# Minibinder variants against a 3-keto-disaccharide hydrolase domain

The target was a 3-keto-disaccharide hydrolase domain-containing protein from a Chloroflexota bacterium.

Target sequence: MEGASAEPVFTEEFQIPNYWDQFSDGTTRGQIEDGVYRLTLRNLDSAAWALNGIGRRDFYFSGTASIAQCGTNEGTGLVFRAVNDLNFFAFIISCTGTYKLVEHRNGVVSELLPWTVTGAISRYPAMRNRIGVRVVGQLASLYVNDVFLTTVAGVEQRRGRFGVLVKSNASEVVTAEFDNLSAFEIQP

Starting minibinder sequence: MSDFFDDAYLEIEDDDGETYEVWLMSSSRQYPDDEDNRPWKLFFEDRREPYVAPFKAPRSATREELIERAREVFREALDEVRRSR

Folding the sequences together gives this model.
């Protein structure tokens, strides 16, 4: 019987600025500010992400994510099993109360689960949610605010890193904030 | 995928023979003011604490050259971590 470890592999409250990538360029910005990780994307219909260090194969990964100003399908989410910037999975929730699961494979994006409606996403007064993904073998189980949503197959079994993501749609600038990230390893 | 490695991690030994799992990642984001070098990040754990060491390597670096550079960066980073304790 596989189960989560008693101790997390990491917890992150963004008090010490040396574990997560920080960057700023013309299109994206990722910074630790005011005790949160803030990820800003200045491009339409696009995405930006930031990864942390050492990864795991099977885990429960969760964090608090918010977007202060929501457009239509702007979104935020968790990145997992990331081998590099071109190869990872992402669980994304949107400002319209939908969620999806995508794979980046050599830079090409495909949907393992298309946009799906749920009442579990909190959108008002600001979009702020606890997002979680439990990955065992090739299965990813998706959670929002402790509500189980679904289990998705086709998540390639491998060791990979954890990350966070912001997605733009029609808004020229979107900022997501992340806090209280944690991951627990699940032993086979 | 000539300028990008798919390996999940490298194994690097310190001077005492202890093996560390070291992860390398290059940013896909372009840095317009440095056409000759690519930014990299080196990740490792020591005593269950995570560390990141950014570095640059030539865009023309072979896999072997990148690994050699990574070994140097890791050893410097580990030494700095040990001195701070």
């Amino acid at each position: 019987m596989e189960g989560a470890s008693a101790e997390p592999v990491f917890t992150e409250e963004f008090q010490i600025p040396n574990y997560w990538d920080q960057f700023s360029d013309g299109t994206t910005r990722g910074q630790i500010e005011d005790g949160v990780y803030r990820l800003t994307l200045r491009n339409l219909d696009s995405a930006a992400w930031a990864l942390n260090g050492i990864g795991r194969r099977d885990f429960y990964f969760s964090g608090t994510a918010s977007i202060a100003q929501c457009g239509t399908n702007e979104g935020t989410g968790l990145v997992f099993r990331a081998v590099n910037d071109l190869n990872f999975f992402a669980f994304i929730i949107s400002c319209t109360g939908t969620y999806k699961l995508v794979e980046h494979r050599n830079g090409v994006v495909s949907e393992l689960l298309p946009w799906t409606v749920t009442g579990a996403i909190s959108r008002y007064p600001a979009m702020r949610n606890r997002i979680g993904v439990r990955v065992v073998g090739q299965l990813a189980s998706l959670y929002v605010n402790d509500v189980f949503l679904t289990t998705v197959a086709g998540v390639e079994q491998r060791r990979g890193r954890f990350g966070v993501l912001v997605k733009s749609n029609a808004s020229e600038v979107v900022t997501a904030e992340f806090d209280n990230l944690s991951a627990f390893e699940i032993q086979p | 995928m000539s300028d990008f490695f798919d390996d999940a991690y490298l194994e690097i030994e310190d001077d005492d023979g202890e093996t560390y799992e070291v992860w390398l990642m290059s940013s896909s984001r372009q840095y317009p003011d440095d056409e000759d070098n690519r930014p990299w990040k080196l990740f490792f754990e020591d005593r269950r604490e995570p560390y990141v060491a950014p570095f640059k390597a030539p865009r023309s670096a072979t896999r072997e050259e990148l690994i050699e550079r990574a070994r140097e960066v890791f050893r410097e980073a580990l030494d700095e971590v040990r001195r701070s304790r």

Binding was never measured, and all structures and outcomes described here are computed predictions.

## Binder loops near target Asp21 and Asn84

Gln30Glu in the binder, compared with the starting design, was predicted to enhance affinity for the target greatly. Gln30 sat in a loop and had no consistent partner. Glu30 lay against target Asp21 and Gln22 and formed a hydrogen bond with the backbone of Gln22, although this put its negative charge close to that of Asp21.

The binder also moved on the target. Its Lys41 gained a hydrogen bond to the backbone of target Asn18 but stopped packing against Asp21, its Phe43 exchanged target Asn52 for Tyr19, and its Phe4 left target Asn84. The new hydrogen bonds and altered seating probably outweighed the repulsion between the acids. This variant became the template, meaning the best design so far, on which further replacements were made.

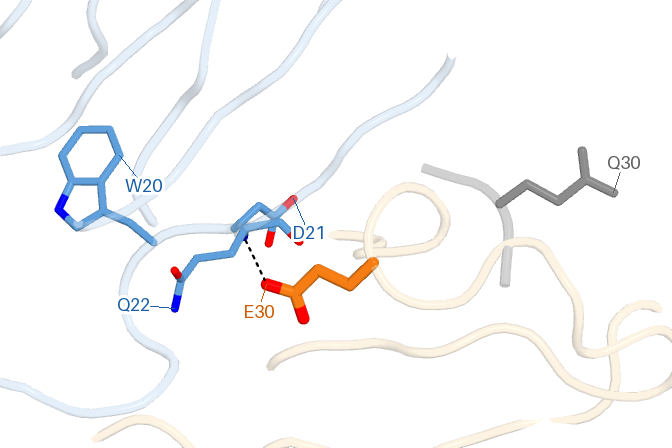
Gln30Glu beside target Trp20, Asp21 and Gln22, with the old binder laid onto the new pose, the old side chain in gray, the new one in orange and the target residues in blue. These views use one predicted model apiece and draw its polar contacts as dashes; a bond that most other predictions lack is treated as absent in the text.

Next came Asp6Gln, in the binder's N-terminal loop. It hurt predicted binding badly. Both the aspartate and the glutamine only grazed target Val83 and Asn84, so little changed locally. Elsewhere, binder Arg29 and Lys41 each lost their salt bridge to target Asp21. Those losses could account for the decline, but the contacts did not reveal how removing a charge at position 6 led to them. The template kept Asp6.

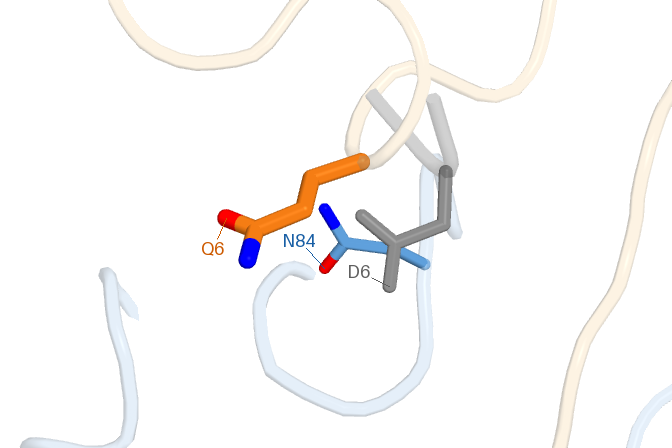
Asp6Gln near target Asn84, with the old binder superposed on the new pose.

The model suggested that Ser27Ala left affinity about where it was. Ser27, in the same binder loop as Glu30, brushed target Asp21, whereas the alanine had no lasting contact. Binder Tyr31 picked up a hydrogen bond to target Asn18. In this setting the serine hydroxyl seemed either to matter little or to be compensated for by the new bond. The replacement was not carried forward.

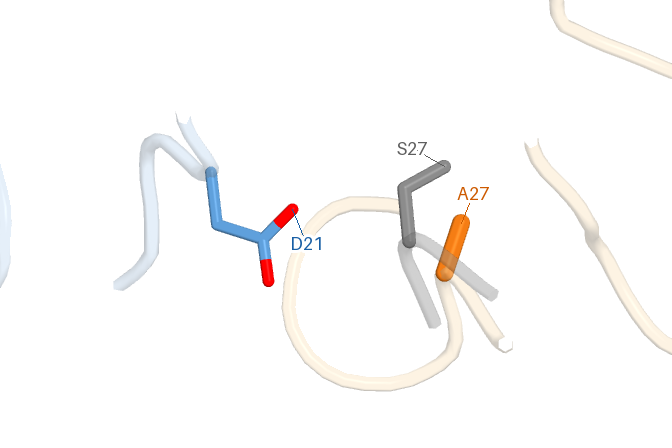
Ser27Ala shown with target Asp21.

## The binder's strands and adjoining loop

The Glu21Asp replacement compromised predicted affinity. From the binder's second strand, Glu21 formed a salt bridge with target Arg159, while the aspartate made no dependable contact with the target. Aspartate carries the same charge on a side chain shorter by one methylene group, so reach was the likely problem. Glu21 stayed in the template.

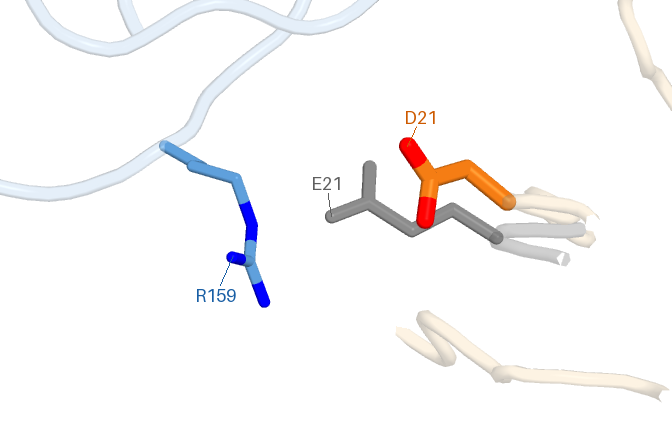
Glu21Asp in the binder, shown with target Arg159.

With Pro54Gly present, the binder's hold on the target was expected to loosen sharply. Pro54, on the fourth strand, rested against target Asn18. The glycine variant could not be placed reliably on the target, so there were no new contacts to compare. Glycine offers no side chain for packing and frees a backbone that proline restrains, and either effect may have contributed. The variant was dropped.

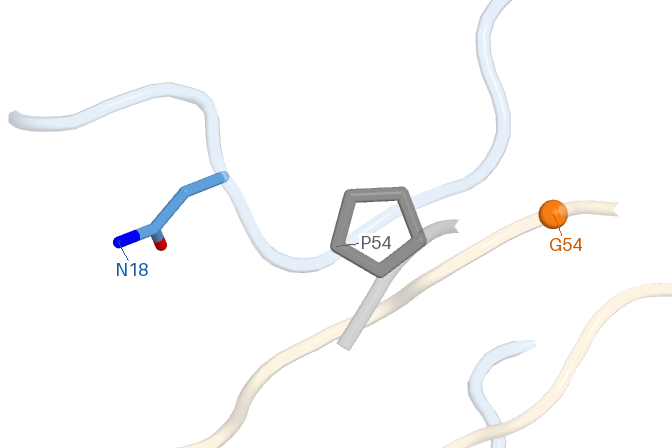
Pro54Gly in the binder, shown with target Asn18.

Ser26Asn and Pro54Ile together were predicted to enhance affinity relative to the template. On the binder's second strand, Ser26 had been in marginal contact with target Asp21, and Asn26 found no regular partner. Ile54 packed against target Asn18, as the proline had. In addition, binder Arg29 came to lie against target Asp21, and binder Tyr31 formed a hydrogen bond with target Asn18.

Isoleucine suits a strand and supplies the packing surface that glycine lacks, which would fit both results at binder position 54. Neither replacement was tried alone, however, so the gain could only be assigned to the pair. Both joined Glu30 in the template.

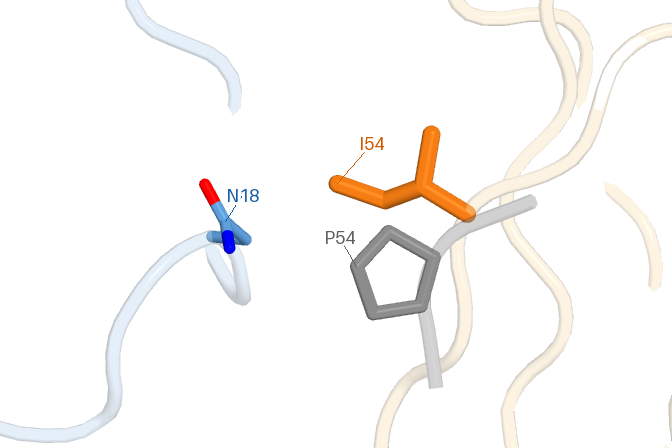
Pro54Ile in the binder, next to target Asn18.

Pro32Thr was the next replacement. It did severe harm to modelled binding. Neither proline nor threonine at this loop position made a persistent contact with the target, yet the binder settled differently. Its Lys41 gained a hydrogen bond to the backbone of target Trp20, and its Phe43 reached target Ile54. At the same time, binder Arg29 lost both its packing and its salt bridge with target Asp21, and binder Glu30 stopped packing against that aspartate.

The proline ring may have held the loop in a shape that presented Arg29 and Glu30 to the target. Pro32 was retained.

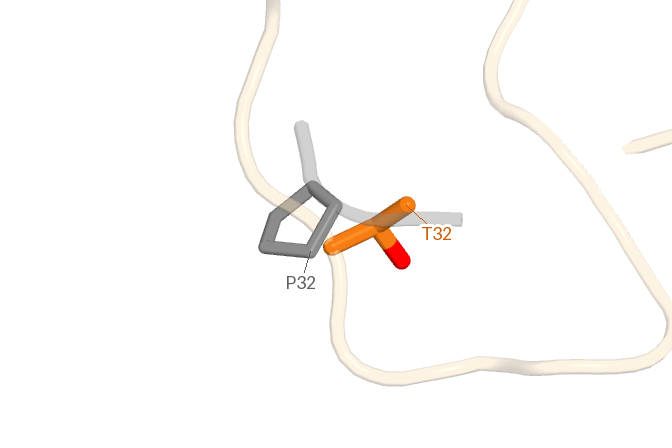
Pro32Thr, with no target residue near enough to be drawn.

The model indicated that Phe43Val left affinity far lower than before. Phe43, on the binder's third strand, lay against target Tyr19 and Gly53. Valine kept the contact with Gly53 but no longer reached Tyr19, and binder Arg29 stopped packing against target Asp21.

New contacts from binder Met25 to target Gly53 and Arg161, and a salt bridge from binder Arg48 to target Glu7, did not make up the difference. Valine is hydrophobic and well suited to strands, so the missing quality was probably the length and broad face of the aromatic ring. The template kept Phe43.

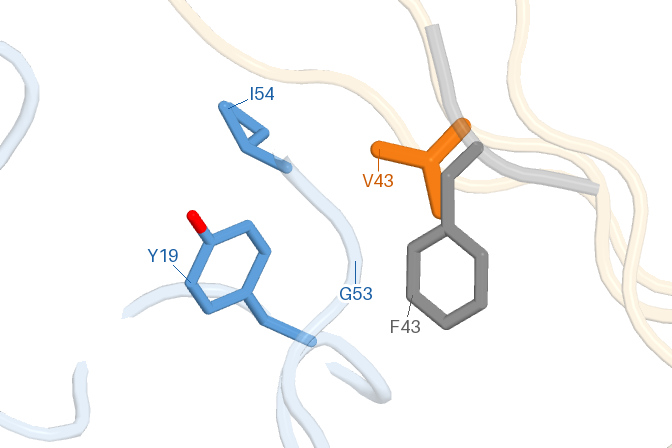
Phe43Val among target Tyr19, Gly53 and Ile54.

The Glu21Asp replacement, repeated on the template that now carried Asn26 and Ile54, again compromised computed affinity. Here binder Glu21 both packed against target Arg159 and formed a salt bridge with it. The aspartate kept the salt bridge but lost the packing, while binder Met25 gained contact with target Arg161. Taken together, the two attempts suggested that glutamate's extra length was useful even when either acid could pair with the arginine. Glu21 remained.

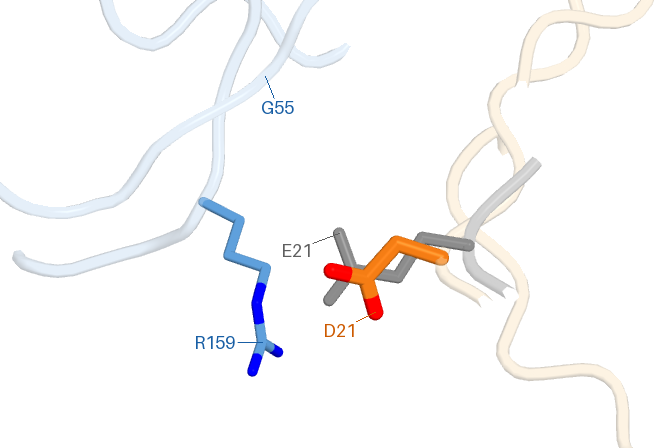
Glu21Asp in the binder, near target Gly55 and Arg159.

When Trp23Gln and Val52Gln were both present, the binder's grip was predicted to loosen. Trp23, on the second strand, had spread its indole ring across target Gly55, Arg159, Gly160 and Arg161, but Gln23 only skimmed Gly53, Gly55 and Arg161. Val52, on the binder's fourth strand, had sat against target Asn18 and Tyr19, and Gln52 held neither contact.

The binder shifted, so that its Asp6 and Asp7 made new contacts around target Val83 and Asn84. Meanwhile, its Arg29 and Glu30 lost packing against target Asp21 and Gln22 respectively, and its Tyr31 lost the hydrogen bond to target Asn18. Flexible, polar glutamines were plausibly poor substitutes for nonpolar packing surfaces, though the cost could not be divided between the two replacements. Neither was adopted.

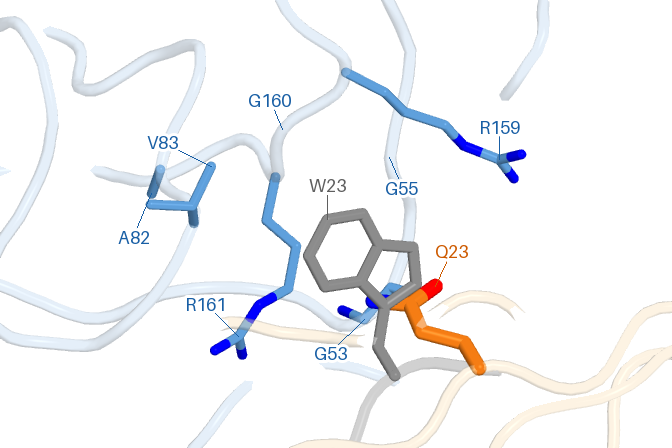
Trp23Gln with surrounding target residues, including Gly53, Gly55, Arg159, Gly160 and Arg161.

Ser27Ala, compared this time with the template containing Asn26 and Ile54, was predicted to reduce affinity. As before, the serine's faint contact with target Asp21 disappeared. Now, however, binder Arg29 also lost its packing against that aspartate, and binder Glu30 lost its hydrogen bond to the backbone of target Gln22. Added packing of binder Asp7 against target Arg161 and of binder Lys41 against target Asn18 did not compensate.

Since the same replacement had been neutral earlier, any support the serine gave this loop apparently depended on the rest of the sequence. Ser27 was kept.

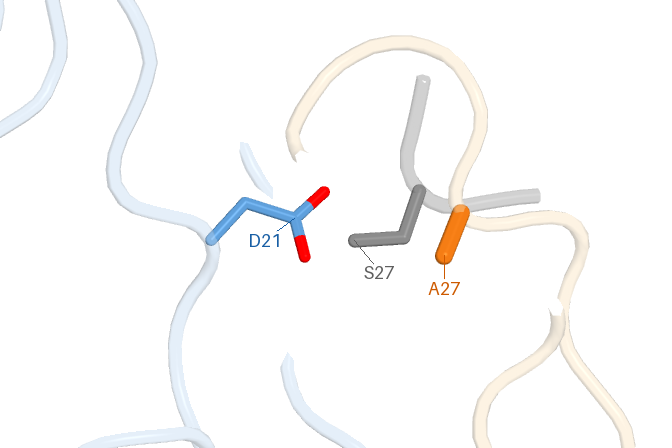
Ser27Ala alongside target Asp21.

## The binder's N-terminal loop and third strand

Phe4Leu followed, in the N-terminal loop. It made little difference to predicted binding. Phe4 had only a glancing contact with target Leu86, and the leucine at position 4 did not engage the target consistently. The ring seemed to contribute little in this pose, which would explain why a smaller hydrophobic side chain was tolerated. The template was left unchanged.

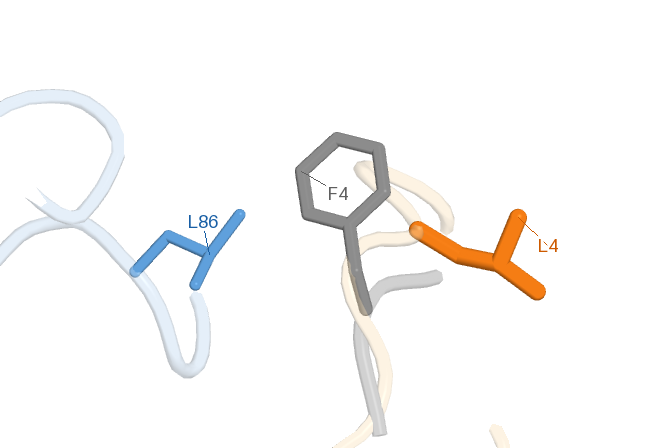
Phe4Leu shown with target Leu86.

According to the model, Lys41Ile left affinity much lower than before. From the binder's third strand, Lys41 donated a hydrogen bond to the backbone of target Asn18 and formed a salt bridge with target Asp21. No trustworthy arrangement of the complex emerged for the isoleucine variant, so its contacts were unknown.

An isoleucine side chain can make neither interaction. Removing the positive charge may also have made it harder for binder Glu30 to sit close to target Asp21. Lys41 stayed.

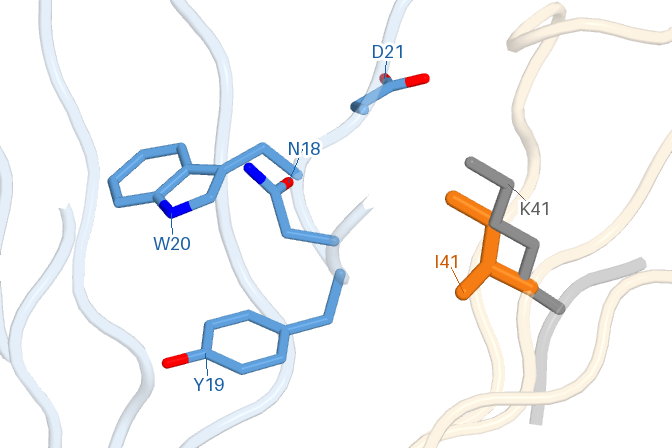
Lys41Ile with target Asn18, Tyr19, Trp20 and Asp21.

The Ser2Tyr replacement left predicted affinity essentially intact. This close to the binder's N-terminus, neither side chain had a stable contact with the target. Elsewhere, binder Trp23 added packing against target Gly53 and Ile54, and the backbone of binder Leu24 formed a hydrogen bond with target Arg161, but these brought no evident benefit. The tyrosine presumably lay too far outside the interface for its ring to be useful, and it was not carried forward.

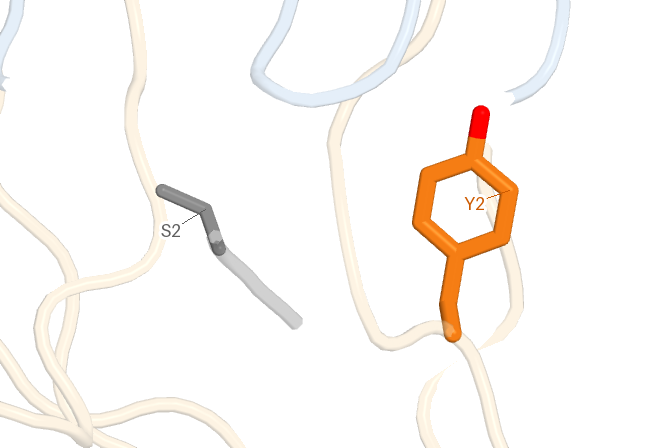
Ser2Tyr, with the old binder overlaid on the new pose and no target residue close enough to show.

With Asp7Gln in place, the binder's hold was expected to weaken considerably. Asp7, in the N-terminal loop, lay against target Asn84 and formed a salt bridge with target Arg161. Gln7 packed against target Val83 and Asn84 and hydrogen-bonded to the Val83 backbone, but its link to Arg161 became a hydrogen bond without charge pairing.

Binder Arg29 gained a salt bridge to target Asp85 while losing its packing against target Asp21. Binder Met25 met target Arg161, and binder Arg48 paired with target Glu7. The poor outcome despite these additions suggested that a negative charge facing Arg161 was worth more than the new contacts. Asp7 was retained.

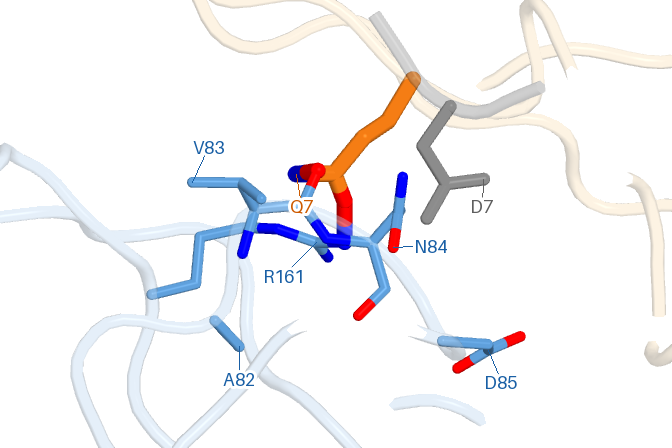
Asp7Gln near target Ala82, Val83, Asn84, Asp85 and Arg161.

Asp6Gln, tried again and compared with the current template, was predicted to enhance affinity. Binder Asp6 had no sustained contact with the target, and Gln6 only just reached target Asn84, which was too little to explain the gain. The salt bridges to target Asp21 that had broken in the earlier attempt survived this time.

The two templates differed only by Ser26Asn and Pro54Ile, so that pair may have steadied the interface enough to accommodate the glutamine. Asp6Gln was kept.

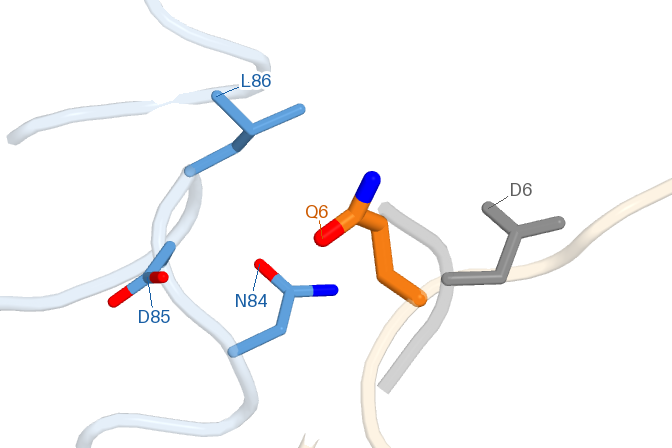
Asp6Gln near target Asn84, Asp85 and Leu86.

## The interface as a whole

The best design overall combined Asp6Gln, Ser26Asn, Gln30Glu and Pro54Ile. It was predicted to bind far better than the starting design, and its interface was modelled with confidence.

Final minibinder sequence: MSDFFQDAYLEIEDDDGETYEVWLMNSSREYPDDEDNRPWKLFFEDRREPYVAIFKAPRSATREELIERAREVFREALDEVRRSR

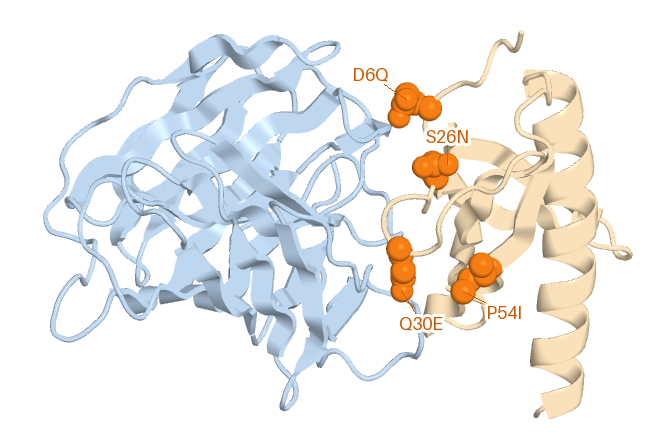
The whole final complex, with the target in pale blue, the binder in pale orange and the side chains that differ from the start as orange spheres.

Along the target loop from Asn18 to Phe23, the predictions favored long, charged binder side chains that could also hydrogen-bond to backbone. Binder Lys41 and Arg29 both paired with target Asp21, while bonding to the backbones of target Asn18 and Trp49 respectively. Glutamate was strongly preferred to glutamine at binder position 30, where it reached the backbone of target Gln22. Beside this polar cluster, the model favored a large aromatic residue at binder position 43, spanning target Tyr19 and Gly53. Binder Val52 and Ile54 supplied nonpolar packing against target Asn18, although neither one's contribution was isolated.

Around target Arg159 and Arg161, the predictions favored acids, with the reach of glutamate at binder position 21 and the charge of aspartate at position 7. Binder Trp23 provided a broad ring across the same patch, though the evidence for it came from a double replacement. The salt bridge from binder Glu45 to target Arg56 and the packing of binder Pro50 against target Tyr19 appeared in both the starting and final designs, but those positions were never varied.

The changes to avoid, as predicted, were neutralizing binder position 7 or 41, shortening 21 or 43, putting glutamine at both 23 and 52, and exchanging the prolines at 32 and 54 for threonine and glycine respectively. Binder positions 2 and 4 tolerated the replacements tried. Preferences at positions 6 and 27 depended on the template, and with Asn26 and Ile54 present, the predictions favored glutamine at 6 and serine at 27.